# Substitutions in a minibinder against a Bacteroides DUF2441 protein

This site asks a binder to recognize a largely polar surface made mostly of loops. Arginines and histidines lie among exposed backbone groups and scattered hydrophobic side chains, so a binder has to make up for the water it displaces. The target is a DUF2441 domain-containing protein from Bacteroides, and the binder is a 64-residue minibinder that meets it with two helices. Every structure and binding outcome described here is computed rather than measured.

Target sequence: MIQTVNNAIFYHICIYEDYRLRVNQSYNTKGINRTYSKCKKEKQEIESKFEECRLQNYSNLPSRKNCFYVCLEKDVEIWLKELIRHHRYGYQIFKLSCSGFIFWADSYLFSDEDIRNPQKYWNGCSPSDYNCLVEGLFIGDYDVIEDCTHNFRSPM

Starting binder: MKTPKENAIVVLESMEKYAEFSSEELAEMIENGSSSEDIELEIIHSIGNNKFYLRQIKELLKEA

Folding the sequences together gives this model.
């Protein structure tokens, strides 16, 4: 279920060289996010199936195309492992103060392995669930509080 | 509200903290016998992180 948050603390891992956040700056979620715009054609087909499901049954939830992806502190190291295992570039981790709407879902469901995965994904998951790879789809305003890259262990 | 010069110092301080952290991590990986592939990737990530810190400091100083 979608939640309204005001100055909630979330984290974002920047892995793209042509996009970085500045500490002490404010932003608003706009346009197509880097994850969607940079994904390969194979992944875009999966994104289309998930968006079709969203539009039919969950149109009030944030689009995977237009959201800003965030996670909770407890999930930062897990996400770092998932994002940088095959990544040969640098990264930064930012602590954010977020105000707007958040939806929590299980990223492990993002695949074409089961035709029921889009529906299961849009049902959401508890952000405290340790059996999920929990991702936050955020829409709203966020302030970049600090660079936390030195606070989280590299998974190597 | 911080000036571009003050924000450049914030980024420099972040870079210093990261440099200390990453050198400790690499030393630990070597001590623990991590594979050469894992150590190589960690070095690549460390270089990439420091490259961005330098770019950001330069951009902020140009705005100062």
């Amino acid at each position: 279920m979608i939640q309204t948050v005001n100055n909630a603390i979330f984290y974002h891992i920047c892995i793209y060289e042509d996009y970085r956040l500045r500490v002490n700056q404010s932003y608003n979620t706009k346009g197509i996010n880097r994850t969607y715009s940079k994904c390969k054609k194979e992944k875009q087909e999966i994104e289309s199936k998930f968006e079709e499901c969203r539009l039919q049954n969950y149109s009030n939830l944030p689009s995977r195309k237009n959201c800003f992806y965030v996670c909770l502190e407890k999930d930062v190291e897990i996400w770092l492992k998932e994002l940088i295992r095959h990544h040969r570039y640098g990264y930064q981790i930012f602590k954010l103060s977020c105000s707007g709407f958040i939806f929590w879902a299980d990223s492990y469901l993002f695949s074409d392995e089961d035709i029921r995965n889009p529906q299961k994904y849009w049902n959401g998951c508890s952000p405290s669930d340790y059996n999920c790879l929990v991702e936050g789809l955020f829409i709203g305003d966020y302030d970049v509080i600090e660079d936390c890259t030195h606070n989280f262990r590299s998974p190597m | 509200m911080k000036t571009p010069k003050e924000n450049a110092i914030v980024v420099l301080e972040s870079m210093e903290k990261y440099a200390e952290f990453s050198s400790e991590e690499l030393a630990e990986m070597i001590e623990n016998g991590s594979s050469s592939e894992d150590i190589e990737l960690e070095i690549i990530h460390s270089i990439g992180n420091n490259k961005f810190y330098l770019r950001q400091i330069k951009e902020l100083l140009k705005e100062a």

At the start, binder helix 1 runs from target N24 past D147, T149 and H150 to R153 and M156. Helix 2 meets the target's I84 to Q92 segment and its E17 to R22 stretch. Each round is made from, and compared with, the parent sequence, meaning the best design so far.

## Round 1: K2R+E28D+L41E+R55A

When K2R+E28D+L41E+R55A is introduced into the parent sequence, predicted binding declines sharply. The shorter D28 loses the salt bridge to target R153, E41 gives up leucine's packing against target R88 and M156, and A55 loses the hydrogen bond to the target's E17 backbone. Any of these losses may contribute, and the substitutions are dropped.

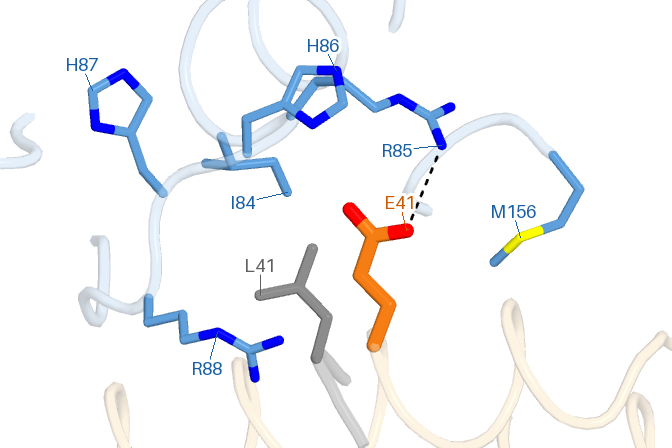
L41E near target I84, R88 and M156, with the old side chain in gray, the new one in orange and target residues in blue. The close-ups each come from a single predicted structure, whose polar contacts are dashed; the discussion ignores those that don't recur across predictions.

## Round 2: N7V+E28L+R55L+L60V

For this binder, N7V+E28L+R55L+L60V is predicted to hinder binding greatly. Aliphatic side chains at positions 7, 28 and 55 cannot keep the polar links to target N24, R153 and the E17 backbone, and no steady packing replaces them. Position 60 only grazes target R22 either way. The parent sequence stands.

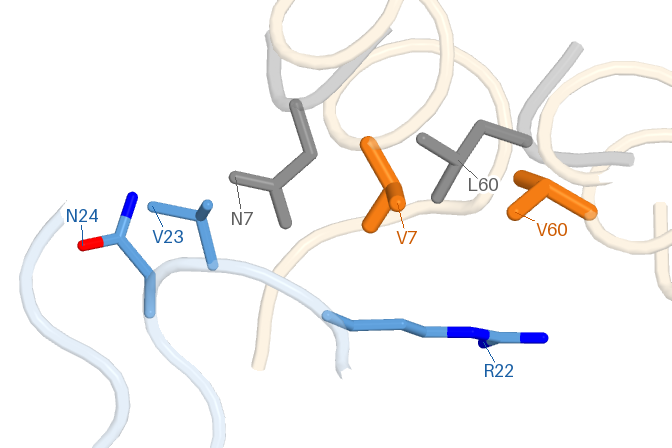
N7V and L60V beside target R22, V23 and N24.

## Round 3: K17I+F21Y+F52W+Q56H

Should K17I+F21Y+F52W+Q56H be made, recognition of the target is expected to deteriorate severely. In the parent sequence, which is retained, K17 and F21 rest against target H150, F52 lies against target R20 and Q92, and Q56 bonds to the target's L21 backbone. The variant cannot be placed reliably, so its contacts offer no explanation.

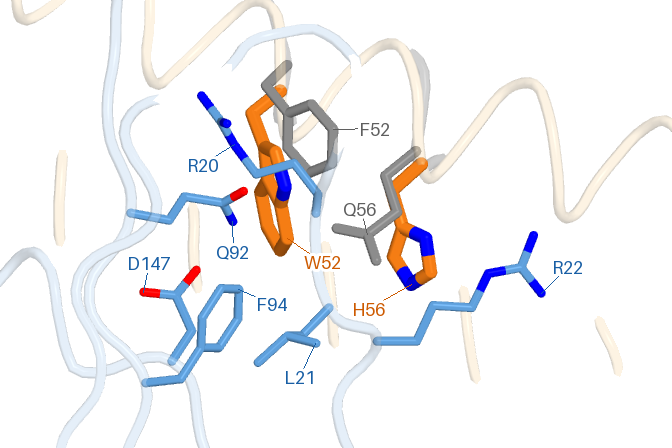
F52W and Q56H overlaid on the parent's pose, near target R20, L21 and Q92.

## Round 4: E25W

Under E25W, predicted affinity for the target goes up. Glutamate touches target S154 and hydrogen-bonds to its backbone, whereas tryptophan lies against target R153. A broad aromatic ring suits an arginine side chain, which plausibly outweighs the loss of that bond and of binder M29's contact with target M156. E25W joins the parent sequence, and some contacts elsewhere shift in the new model.

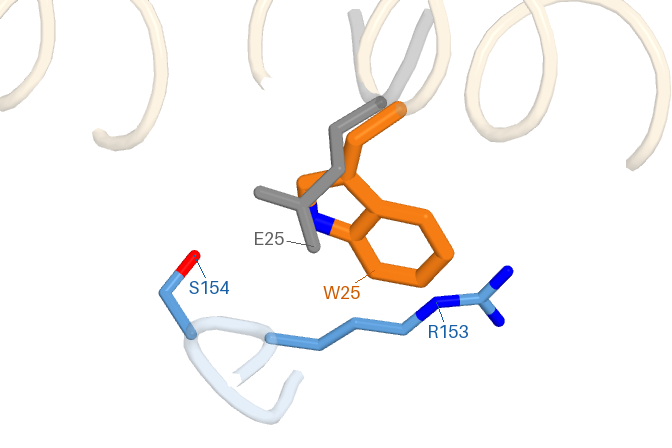
E25W beside target R153 and S154.

## Round 5: Q56T

What Q56T does to predicted binding is leave it about as is. Glutamine hydrogen-bonds to target Q92 and the L21 backbone, while the shorter threonine makes no lasting contact. These bonds appear to add little, perhaps because water serves the same groups equally well. The parent sequence keeps Q56.

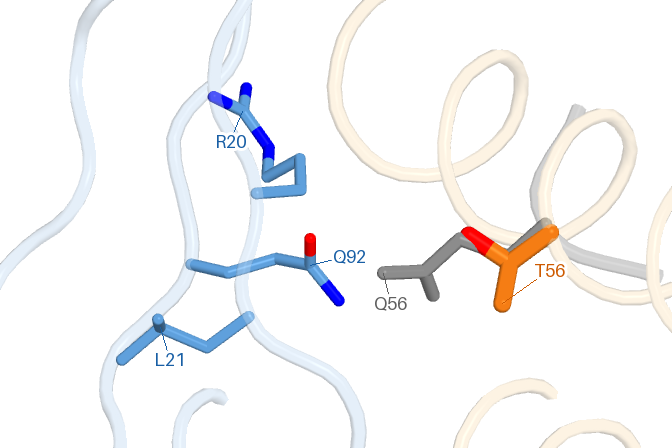
Q56T with target R20, L21 and Q92.

## Round 6: E42Q+N49W+F52Y+E63Q

If the binder is given E42Q+N49W+F52Y+E63Q, it is predicted to bind far worse. No dependable complex emerges, and the set is discarded. In the parent sequence, N49 fits against target G90 and Y91 and bonds to the latter's backbone, an arrangement tryptophan may be too bulky to keep. E63Q also removes the charge paired with target R22, so the cause stays open.

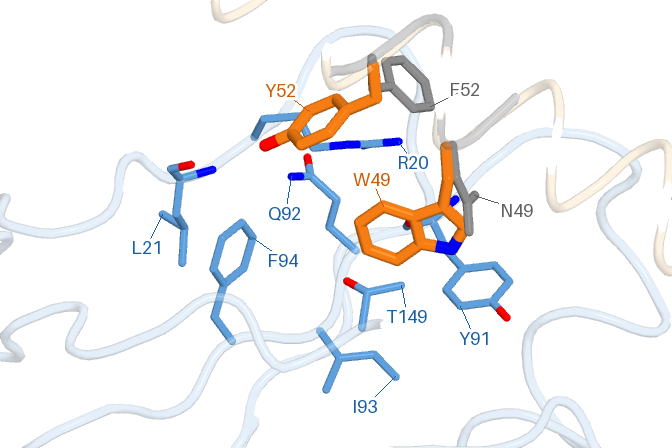
N49W and F52Y superimposed on the parent's pose, near target R20, Y91 and Q92.

## Round 7: K2R+K17L+F52L+E63D

When K2R+K17L+F52L+E63D enters the parent sequence, modelled binding declines. L17 still meets target H150, but L52 trades target R20 for Y91, and the shorter D63 loses the salt bridge to target R22. Binder R2 settles against target N24 while binder N7 loses its hydrogen bond there. The new contacts apparently do not repay the losses, and nothing is carried forward.

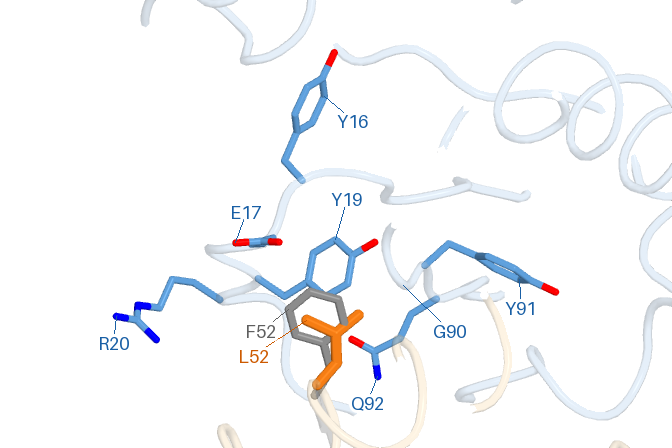
F52L among target E17, R20, G90 and Y91.

## Round 8: Y18H

For this binder, Y18H hinders predicted binding. Tyrosine sits against target T149 and H150, which the smaller, more polar histidine only brushes. Binder M29 regains contact with target M156 without making up the difference. This single substitution suggests that the larger ring's coverage matters, and Y18 stays.

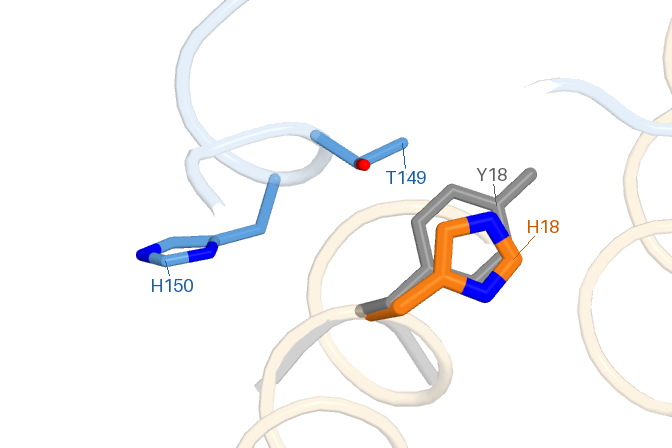
Y18H beside target T149 and H150.

## Round 9: E28Y+L41H+Y53E+L60I

Should E28Y+L41H+Y53E+L60I be made, recognition is predicted to deteriorate greatly. The parent sequence pairs E28 with target R153 and uses Y53 to hydrogen-bond to target D147 and T149. Removing that salt bridge and bringing a glutamate near an aspartate could both hurt, although the variant's placement is too uncertain to confirm either. The parent is unchanged.

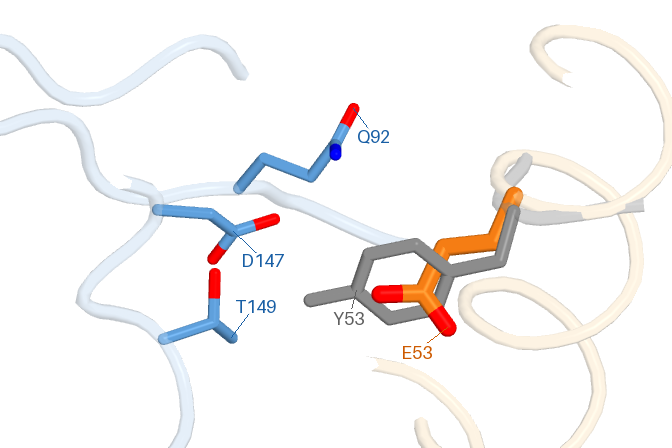
Y53E laid onto the parent's pose, with target Q92, D147 and T149.

## Round 10: W25Y

Under W25Y, computed affinity holds roughly steady. Tyrosine rests against target R153 as tryptophan does, though binder F21 loses contact with target F152. Either aromatic face therefore seems able to serve this arginine. W25 remains in the parent sequence.

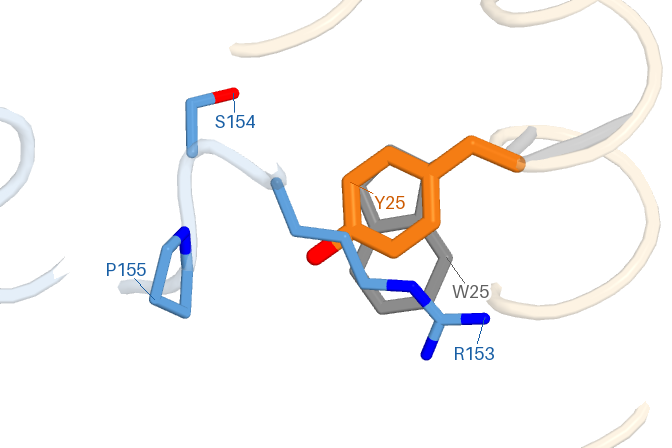
W25Y next to target R153, S154 and P155.

## Round 11: S14Q+Y18E+L41F+I44N

What S14Q+Y18E+L41F+I44N does to modelled binding is weaken it drastically. The set enlarges the serine facing target D147, removes the ring covering target T149 and H150, and makes the side chain against target R88 polar. Binder L41 has no stable contact to lose in the current parent sequence. Without a trustworthy binding mode these effects cannot be separated, and the set is dropped.

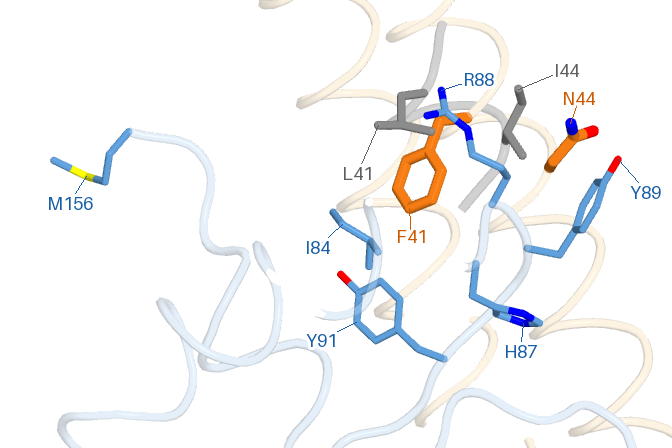
L41F and I44N near target I84, R88 and M156.

## Round 12: Y18H+E28D+D38G+N49D

If the binder is given Y18H+E28D+D38G+N49D, it is expected to bind much worse. The variant finds no reliable position, and the parent sequence stands. Y18H is already unfavorable alone. In addition, D28 may fall short of target R153, G38 removes a side chain touching target M156 and may loosen helix 2, and D49 lacks the amide that bonds to the target's Y91 backbone.

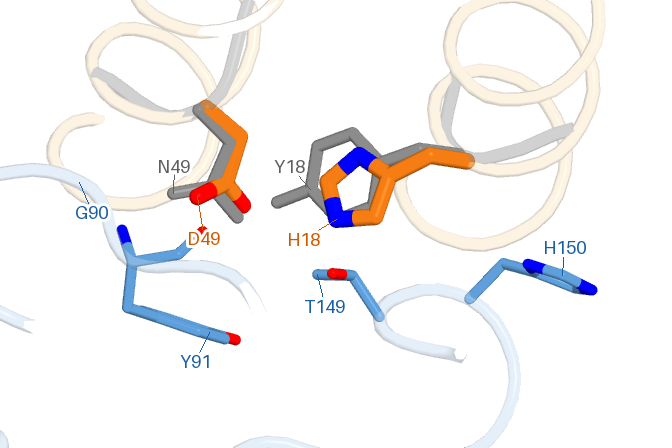
N49D and Y18H overlaid on the parent's pose, with target G90, Y91, T149 and H150.

## Round 13: F21G+H45L+F52K+Y53R

When F21G+H45L+F52K+Y53R is introduced, predicted binding declines steeply. G21 abandons the packing against target H150, F152 and R153. L45 still touches target I84 and Y91 but cannot hydrogen-bond to the target's H87 backbone. K52 gains a bond to the target's Y16 backbone and R53 a salt bridge to target D147, yet these do not rescue the variant, which is set aside.

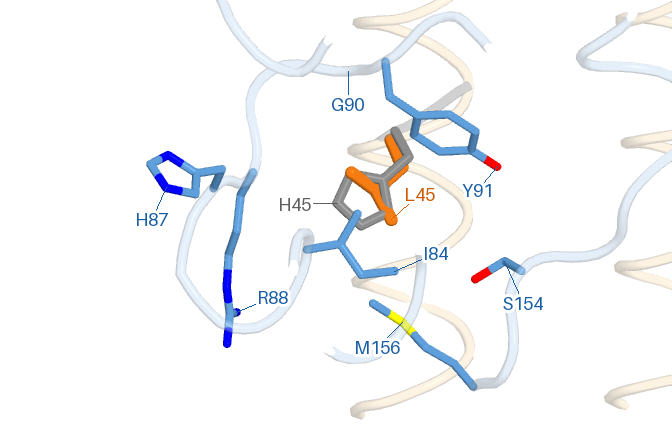
H45L among target I84, H87, R88 and Y91.

## Round 14: E59Q

For this binder, E59Q is predicted to be essentially binding-neutral. The salt bridge to target R22 fades to a glancing contact, while binder M29 picks up target M156. Binder E63 also pairs with that arginine, which may make the charge at position 59 redundant. The parent sequence keeps E59.

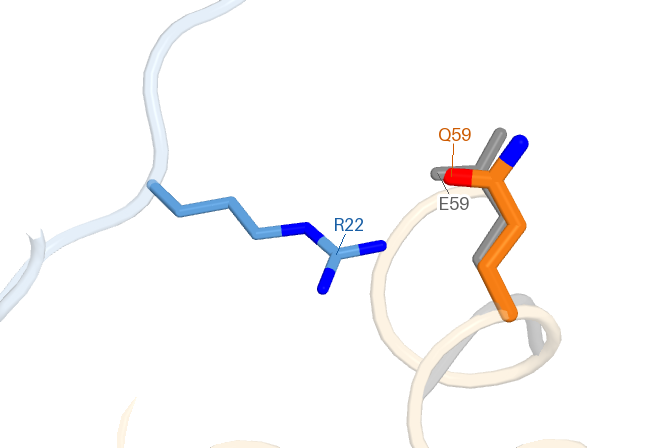
E59Q beside target R22.

## Round 15: K2E+F21L+L41T+I44V

Should K2E+F21L+L41T+I44V be made, recognition is expected to deteriorate sharply. L21 keeps target H150 but loses target F152 and R153, and binder E59 loses its salt bridge. V44 still meets target R88, E2 rests against target N24, and T41 makes no lasting contact. Reduced coverage at position 21 is a plausible cause, though it is not tested alone. The set is not adopted.

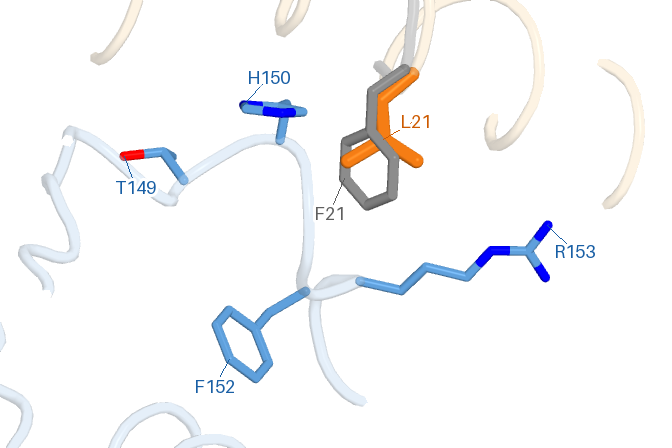
F21L with target H150, F152 and R153.

## Round 16: V10I

Under V10I, modelled affinity holds about steady. Valine sits against target V23, whereas isoleucine only skims target V23 and N24. The extra carbon seems to find no useful space to fill, and V10 stays.

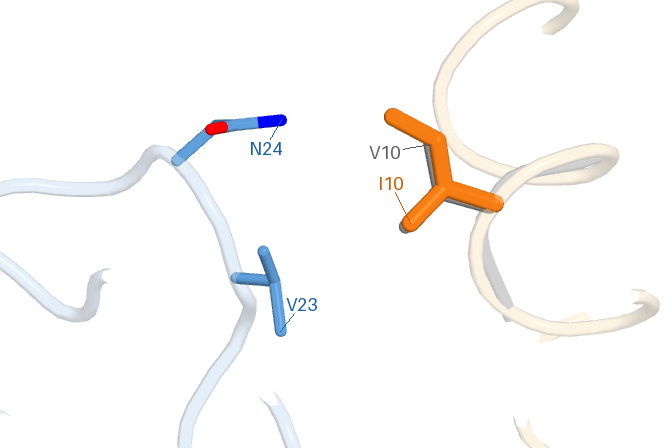
V10I next to target V23 and N24.

## Round 17: E28F+E42V+Q56N+E63M

What E28F+E42V+Q56N+E63M does to predicted binding is weaken it. F28 and M63 forfeit the salt bridges to target R153 and R22, and V42 cannot hydrogen-bond to target S154. N56 redirects its hydrogen bonding to target R22, and binder W25 gains a bond to the target's S154 backbone. The lost charge pairs may outweigh these gains, and the parent sequence is retained.

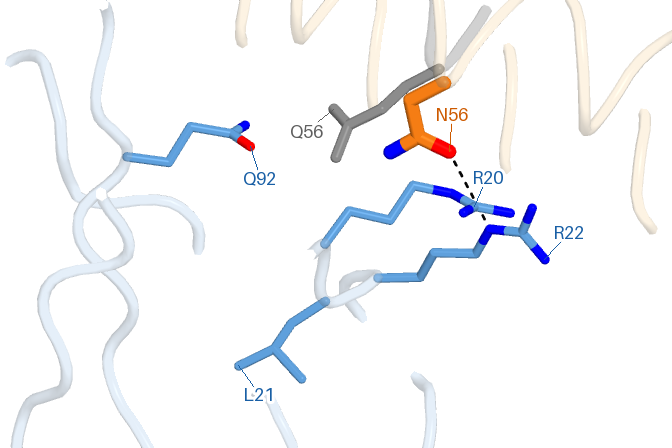
Q56N near target L21, R22 and Q92.

## Round 18: K2Y+N7Q+N32K+L41F

If the binder is given K2Y+N7Q+N32K+L41F, it is predicted to bind better. F41 reaches target I84, R85 and M156, where leucine has no steady hold. Y2 covers target V23 and N24, and Q7 exchanges a hydrogen bond to target N24 for one to the V23 backbone while leaning on target R22. K32 makes no lasting contact.

The added packing plausibly outweighs the lost links from binder Y18, E40 and E42 to target H150, R88 and S154, respectively. No single substitution can take the credit, and L41F also appears in the unfavorable set of round 11. All four are carried forward.

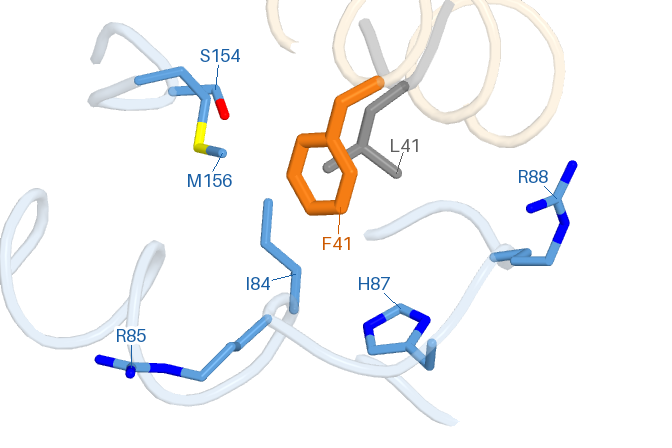
L41F among target I84, R85 and M156.

## The design with K2Y+N7Q+E25W+N32K+L41F

The best design overall combines rounds 4 and 18. It is predicted to bind better than the starting binder, and its interface is modelled with confidence.

Final binder: MYTPKEQAIVVLESMEKYAEFSSEWLAEMIEKGSSSEDIEFEIIHSIGNNKFYLRQIKELLKEA

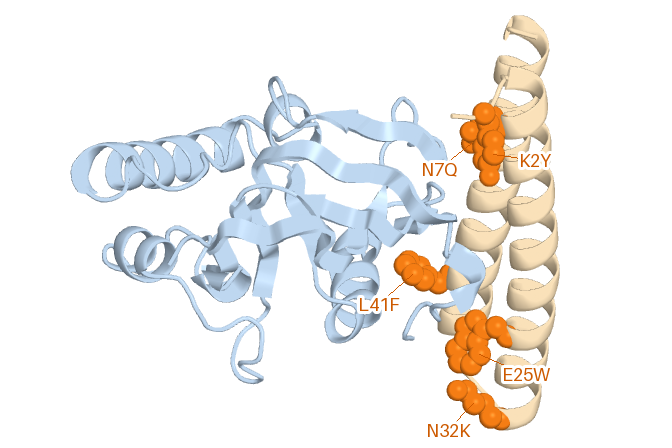
The whole final complex, with the target in pale blue, the binder in pale orange and side chains that differ from the start as orange spheres.

## What this target wants from a binder

The predictions favor broad aromatic side chains against this polar surface. The clearest evidence is for tryptophan or tyrosine at binder position 25, against target R153, and for tyrosine over histidine at position 18, by target T149. Combined substitutions suggest, less firmly, keeping F21 against target H150 to R153, F41 by target I84 and M156, F52 by target E17 and G90, and Y2 with Q7 around target V23.

The favored designs also retain binder E28 and E63, long enough to pair with target R153 and R22. Binder H45 and N49 hydrogen-bond to the backbone of the target's H87 to Y91 loop, and binder Y53 bonds to target D147 and T149. None of these binder positions is tested alone. By contrast, Q56T, E59Q and V10I each make little predicted difference, so a visible contact is not always a valuable one.

The predictions argue against shrinking the rings at positions 18 and 21, shortening or neutralizing the glutamates at 28 and 63, and replacing several established contacts at once.